The target is the MGS-like domain of the carbamoyl phosphate synthase large chain from Pediococcus pentosaceus.

Target sequence (residues unprefixed): MHMPDHGKVLITVKDEDKGEAIDFARRFWELGYQLVATKGTAQTLAAHGLKVETVGKMTEENNIVDRIHDHRIQMVINTISDSTTSAADGIKIRSTALTYGVPLFTALDTVDAILQVLESQAFTTLHL

Starting antibody Fv (heavy chain H:, light chain L:, each numbered sequentially): VH: QVQLVQSGAEVKKPGSSVKVSCKASGGTFSDYVISWVRQAPGQGLEYLGYIYARDGYTNYNEKFKGRVTITADKSTSTAYMELSSLRSEDTAVYYCARIPSAPFRRFGNLDVWGQGTMVTVSS VL: DVVMTQSPLSLPVTLGQPASISCRSSQSASKQFDDFLLNWFQQRPGQSPRRLIYKVSNRDSGVPDRFSGSGSGTDFTLKISRVEAEDVGVYYCMQVDPFNYTFGQGTKLEIK

Co-folded model of the target and the binder:
Amino acid sequence: MHMPDHGKVLITVKDEDKGEAIDFARRFWELGYQLVATKGTAQTLAAHGLKVETVGKMTEENNIVDRIHDHRIQMVINTISDSTTSAADGIKIRSTALTYGVPLFTALDTVDAILQVLESQAFTTLHL
Amino acid sequence: QVQLVQSGAEVKKPGSSVKVSCKASGGTFSDYVISWVRQAPGQGLEYLGYIYARDGYTNYNEKFKGRVTITADKSTSTAYMELSSLRSEDTAVYYCARIPSAPFRRFGNLDVWGQGTMVTVSS
Amino acid sequence: DVVMTQSPLSLPVTLGQPASISCRSSQSASKQFDDFLLNWFQQRPGQSPRRLIYKVSNRDSGVPDRFSGSGSGTDFTLKISRVEAEDVGVYYCMQVDPFNYTFGQGTKLEIK
Repeated sequence: MHMPDHGKVLITVKDEDKGEAIDFARRFWELGYQLVATKGTAQTLAAHGLKVETVGKMTEENNIVDRIHDHRIQMVINTISDSTTSAADGIKIRSTALTYGVPLFTALDTVDAILQVLESQAFTTLHL
Repeated sequence: QVQLVQSGAEVKKPGSSVKVSCKASGGTFSDYVISWVRQAPGQGLEYLGYIYARDGYTNYNEKFKGRVTITADKSTSTAYMELSSLRSEDTAVYYCARIPSAPFRRFGNLDVWGQGTMVTVSS
Repeated sequence: DVVMTQSPLSLPVTLGQPASISCRSSQSASKQFDDFLLNWFQQRPGQSPRRLIYKVSNRDSGVPDRFSGSGSGTDFTLKISRVEAEDVGVYYCMQVDPFNYTFGQGTKLEIK
């Protein structure tokens, strides 16, 4: 799987994961990715000094699904809460990312692993 | 070795559009990020947007959202910037500049600049 | 949204004397691997801008060693140890982040 080396990373995670999401978002930002998030996640990231674009609700035009469909999001990080409404949205986000070939990460350990790979690649490139 | 050569000066009327070209030579164009920066007479530098030549990924300064379109043609090694609905305050020299290709947007930003294209908007 | 503020905006200098230009960021400048992404550009009269220094203190190829950059966080400085006639022009700092390139207003260096 070829990982994009630029573009928009959508971060939409359950409340328990928002603490770790701050670290991941900062690392993506330092690698040069633009940050996109749902309202709750975006508020958390902004409160920690990160510049982030807020994406609209699923019922709005240019929502998460529209952006993934149109390749206006290059990578998706999504974790699902136990609530029925949040789970349904997460499934739709995930199915859309898979359908349109957008890299999707649903486990925080996997995000950490991919960030370490990307950081290693960037470090090598910057010191050649 | 890398050169960016821009199209010639333009005189335009308010409400029209302008399209400025930026042709690259001396390297691998598909590896470039081409940025556009303008400078109004007697003023400082202002970023407009950029394009990744490899895949056409664009980013625009919010100030110009909806009026600026940046494209690239890999077959001619040329990037384009189009600004629509021109106003007199759009009178400026428009520059293209590159970011050297490498994963993860490098420290060497805007290391090569085009010669600039004067766009004059007057009635 | 980051604002880059340069001082002075006009800098008359006697040939052979030092010059110093300050650039202040409204927020801590963006970093990549602990390097602040703060660059300096020179624009000679009638010419396109030219990059002088990248990542705070790294001189580009062909830039004389009389130019040096320093700083961290919100405060950055470009110094010219001995000003020469070819140094006349406008100097810009620029901060880079994933959304934007943000230039300072420019500092016009002139020979007295």

Every structure and outcome here is a computed prediction, not an experimental measurement.

## Round 1: CDR-L1 and CDR-L3

L:Q32N, L:F33M and L:P98V make predicted binding much weaker, so the starting design remains the incumbent. There, L:Q32 hydrogen-bonds to the E30 backbone, L:F33 lies against A122, F123 and L126, and L:P98 rests on W29 and G32 to Q34. The variant cannot be placed reliably, and no single substitution can be blamed.

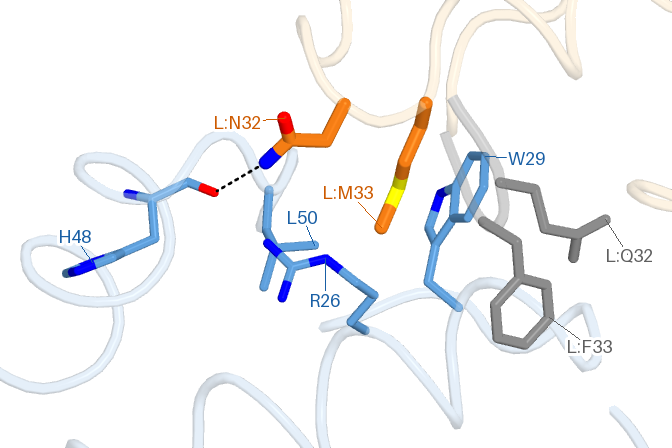
L:F33M and L:Q32N with R26, W29, H48 and L50, the old binder overlaid on the new pose (old side chains gray, new ones orange, target residues blue). The close-ups each come from a single predicted structure, whose polar contacts are dashed; the text follows the consensus of the predictions, so the two can differ.

## Round 2: Both CDR3 loops

With H:F104Y, L:D97K and L:F99Q, the modelled interaction gets much weaker. The incumbent's H:F104 sits in a largely hydrophobic pocket formed by D5, L31, Y33, L118, Q121 and A122, while L:D97 and L:F99 touch W29. Burying an extra hydroxyl could be costly, as could disturbing W29's partners, but no dependable pose emerges to distinguish these explanations.

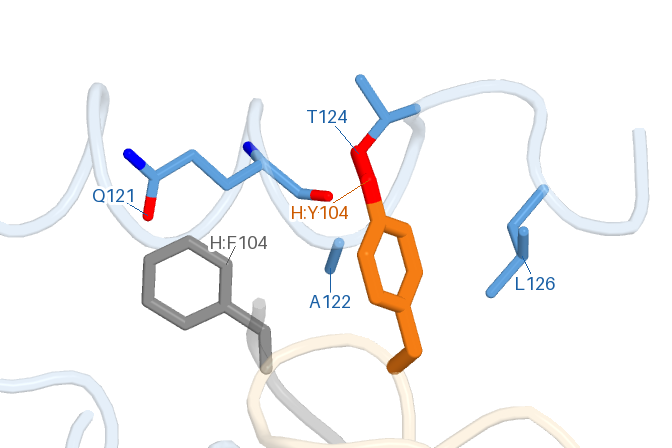
H:F104Y with Q121, A122, T124 and L126, the old binder overlaid on the new pose.

## Round 3: H:57, H:108 and L:32

The variant with H:Y57F, H:G108L and L:Q32L is expected to be a stronger binder and becomes the incumbent. H:F57 loses the tyrosine's hydrogen bond to Q34 but lies against H6, G7 and Q34. H:L108 reaches T125, where glycine had no lasting contact, and L:L32 keeps L126 while giving up the bond to E30.

The pose shifts, adding a salt bridge from H:E62 to K51 and a hydrogen bond from the H:F104 backbone to D5. Added nonpolar packing may outweigh the lost bonds, though the credit belongs to the set.

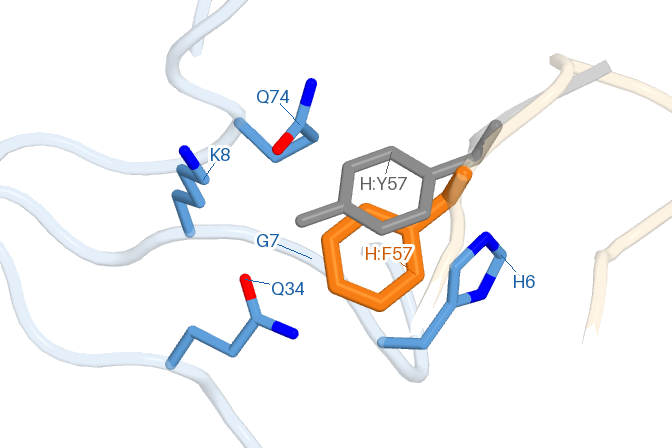
H:Y57F with H6, G7, K8, Q34 and Q74.

## Round 4: H:57, H:104 and L:98

Predicted binding is much weaker with H:F57Y, H:F104K and L:P98L. These restore the hydroxyl near Q34, swap the pocket's ring for a charge, and replace the rigid proline against W29. Lysine seems a poor match for the pocket, but the binding mode is too uncertain to confirm that.

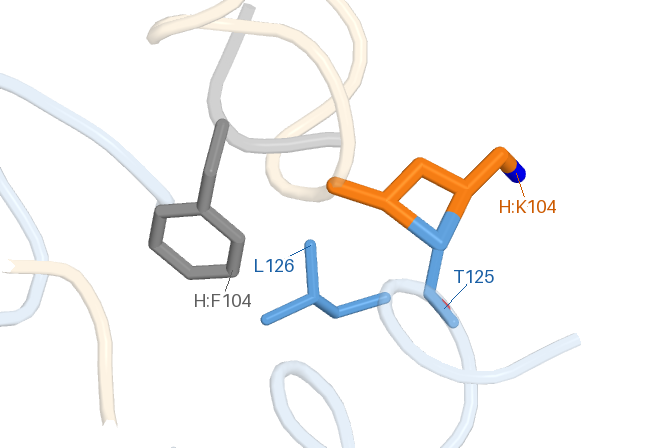
H:F104K with T125 and L126, the old binder overlaid on the new pose.

## Round 5: H:102

H:A102R alone makes the modelled interaction weaker and is not kept. Alanine only grazes D5 and T125, and arginine does no more with D5 and L128. Nearby, H:R106 gains a hydrogen bond to the D5 backbone, but H:F104 loses its bond to D5 and H:L108 leaves T125. The cost may lie in this rearrangement of CDR-H3.

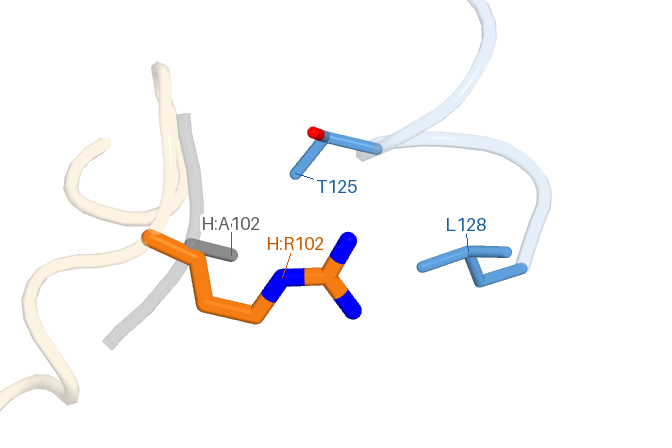
H:A102R with T125 and L128.

## Round 6: H:102, L:35 and L:99

Combining H:A102R with L:D35E and L:F99H gives stronger predicted binding, and all three carry forward. Where L:F99 only packed, histidine hydrogen-bonds to the backbones of W29 and Y33 while staying against W29 and G32. H:R102 now lies along T125 and L128. L:E35 loses the aspartate's hydrogen bond to H127, while L:K55 gains one to the L128 backbone.

A ring with polar nitrogens plausibly suits the exposed backbone, although it is not tested alone. Comparison with round 5 suggests that the arginine's fit depends on its context.

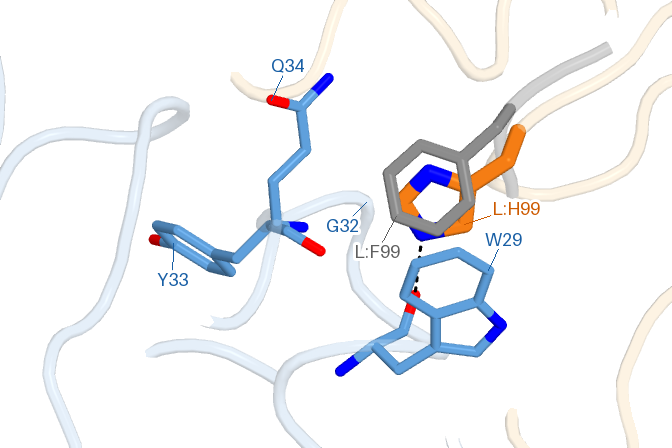
L:F99H with W29, G32, Y33 and Q34.

## Round 7: CDR-H3 and CDR-L1

H:F104K, H:R106L and L:F33Y yield what is expected to be a weaker binder. The lysine leaves the pocket for T125, L126 and L128, probably because its charge is costly to bury. H:L106 touches A122 but lacks the arginine's hydrogen bonds to the D5 and L31 backbones. L:Y33 keeps L126 and trades A122 and F123 for E30, bonding to its backbone. The incumbent stands.

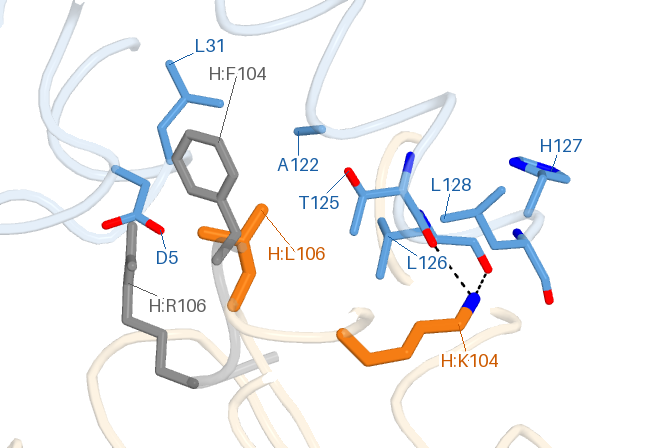
H:F104K and H:R106L with D5, L31, A122 and T125 to L128, the old binder overlaid on the new pose.

## Round 8: CDR-H2 and CDR-H3

The modelled interaction gets much weaker with H:D55Q, H:F57Y and H:F107Y. In the incumbent, H:D55 hydrogen-bonds to H6, H:F57 rests against the same histidine, and H:F107 spans L31 and L126. The variant drops a charge and adds hydroxyls to both rings, but it has no trustworthy pose to show which change matters.

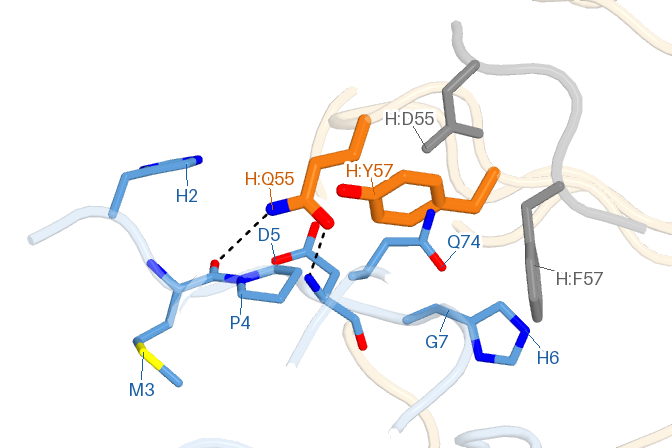
H:F57Y and H:D55Q with target residues H2 to G7 and Q74.

## Round 9: H:55

H:D55N by itself leaves predicted binding much weaker, and the antibody's placement becomes uncertain. Asparagine is about the size of aspartate but neutral, with a donor replacing one acceptor. The hydrogen bond to H6 may therefore need a carboxylate, especially if that histidine is protonated. This reading also fits the neutral glutamine of round 8.

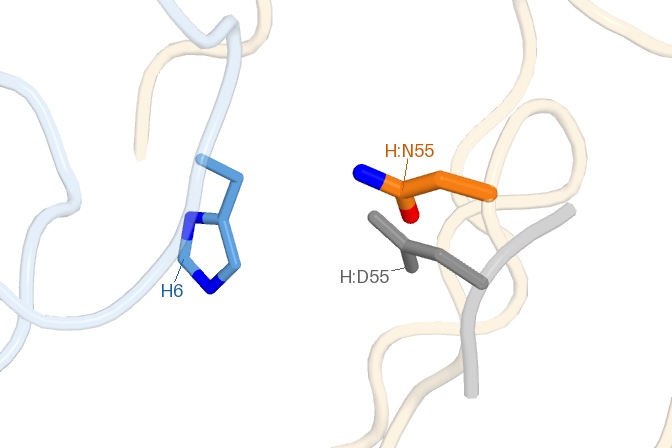
H:D55N with H6.

## Round 10: H:104, H:106 and L:33

With H:F104R, H:R106L and L:F33Y, predicted binding is weaker than the incumbent's. The pose shifts, and H:R104 abandons the pocket to bond with the T125 backbone. H:L106 touches L31 without the former hydrogen bonds, and L:Y33 holds A122 and L126 but loses F123. As in round 7, the pocket appears to exclude a positive charge, though the same two substitutions accompany it both times.

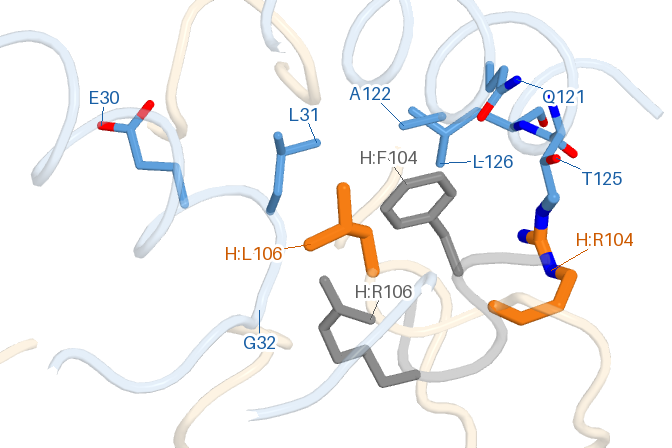
H:F104R and H:R106L with E30 to G32, Q121, A122, T125 and L126.

## Round 11: H:57, H:107 and L:99

A design carrying H:F57I, H:F107M and L:H99L is expected to be a much weaker binder. H:I57 keeps H6 and G7 but exchanges Q34 for Q74, and H:M107 keeps L31 but exchanges L126 for A122. L:L99 retains only G32, losing the W29 contact and the histidine's hydrogen bonds. Each substitution removes a ring, suggesting that hydrophobicity alone cannot replace flat shape and well-placed polar atoms.

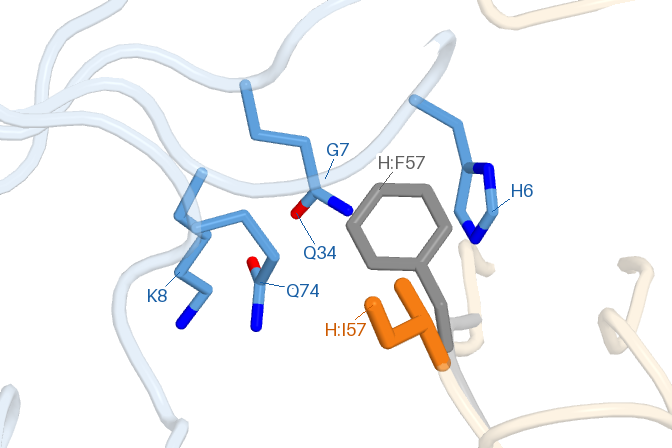
H:F57I with H6, G7, K8, Q34 and Q74.

## Round 12: H:55, H:103 and L:33

H:D55Q, H:P103Y and L:F33N make the modelled interaction much weaker. They remove the carboxylate at H6, a proline whose backbone bonds to T125, and the ring against A122, F123 and L126. Given round 9, losing the aspartate could be enough, but no convincing complex is available to separate the effects.

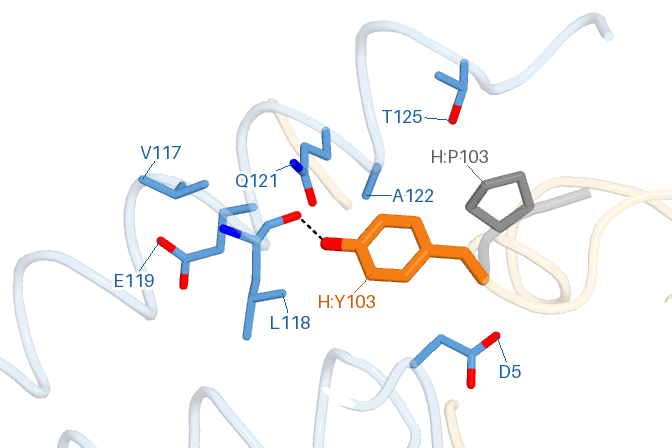
H:P103Y with D5, V117 to E119, Q121, A122 and T125.

## Round 13: H:107

Predicted binding is weaker after H:F107I, so phenylalanine stays. Its ring reaches both L31 and L126, whereas isoleucine touches T125 and L126. H:R106 also moves, trading its bond to the D5 backbone for one to E30. The shorter, branched side chain seems less able to bridge the two leucines.

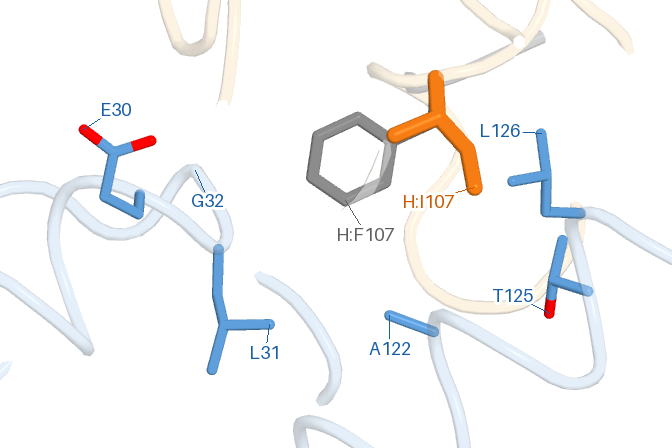
H:F107I with E30 to G32, A122, T125 and L126.

## Round 14: H:105

With H:R105G, the modelled interaction gets stronger, and the variant becomes the incumbent. Arginine only brushes D5, and glycine only brushes T125. L:K55 gains contact with L126, while H:E62 packs less against K51 and L:F33 leaves F123. These contacts do not explain the gain. Glycine may relax the loop beside H:F104, or ease repulsion among its arginines.

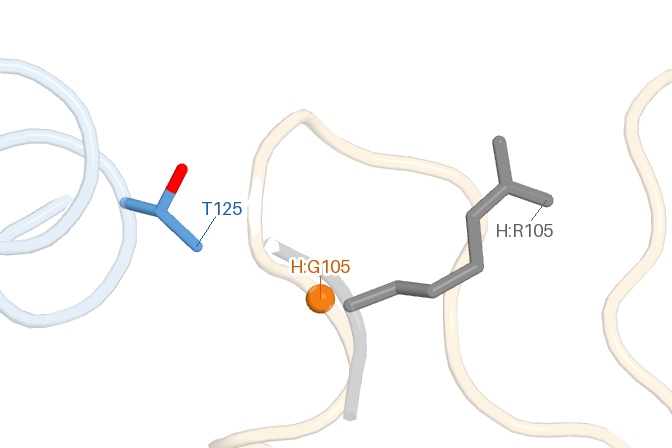
H:R105G with T125.

## The final design

The round 14 variant is the best overall and is expected to be a much stronger binder than the start. It carries H:Y57F, H:A102R, H:R105G, H:G108L, L:Q32L, L:D35E and L:F99H.

Final sequence: VH: QVQLVQSGAEVKKPGSSVKVSCKASGGTFSDYVISWVRQAPGQGLEYLGYIYARDGFTNYNEKFKGRVTITADKSTSTAYMELSSLRSEDTAVYYCARIPSRPFGRFLNLDVWGQGTMVTVSS VL: DVVMTQSPLSLPVTLGQPASISCRSSQSASKLFDEFLLNWFQQRPGQSPRRLIYKVSNRDSGVPDRFSGSGSGTDFTLKISRVEAEDVGVYYCMQVDPHNYTFGQGTKLEIK

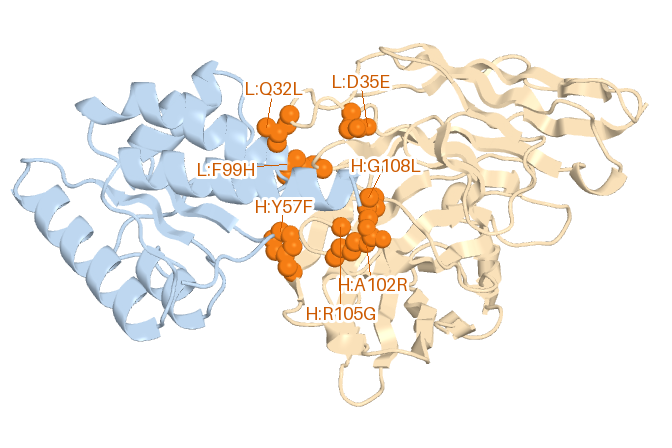
The whole final complex, with the target pale blue, the binder pale orange and side chains that differ from the start as orange spheres.

## What the target wants

The predictions favor nonpolar side chains against the surface formed by L31 and L118 to L126: phenylalanine at H:104 in the pocket, phenylalanines at H:107 and L:33, and leucines at H:108 and L:32. At H6, they favor aspartate at H:55 beside phenylalanine at H:57. Exposed target backbone is met by histidine at L:99 and arginine at H:106. Glycine is preferred to arginine at H:105, while arginine at H:102 is favored only alongside L:D35E and L:F99H.

Single substitutions support the choices at H:55, H:105 and H:107; the others rest on combined changes. The predictions argue against neutralizing H:D55, putting a positive charge at H:104, or replacing the interface's aromatic rings with aliphatic side chains.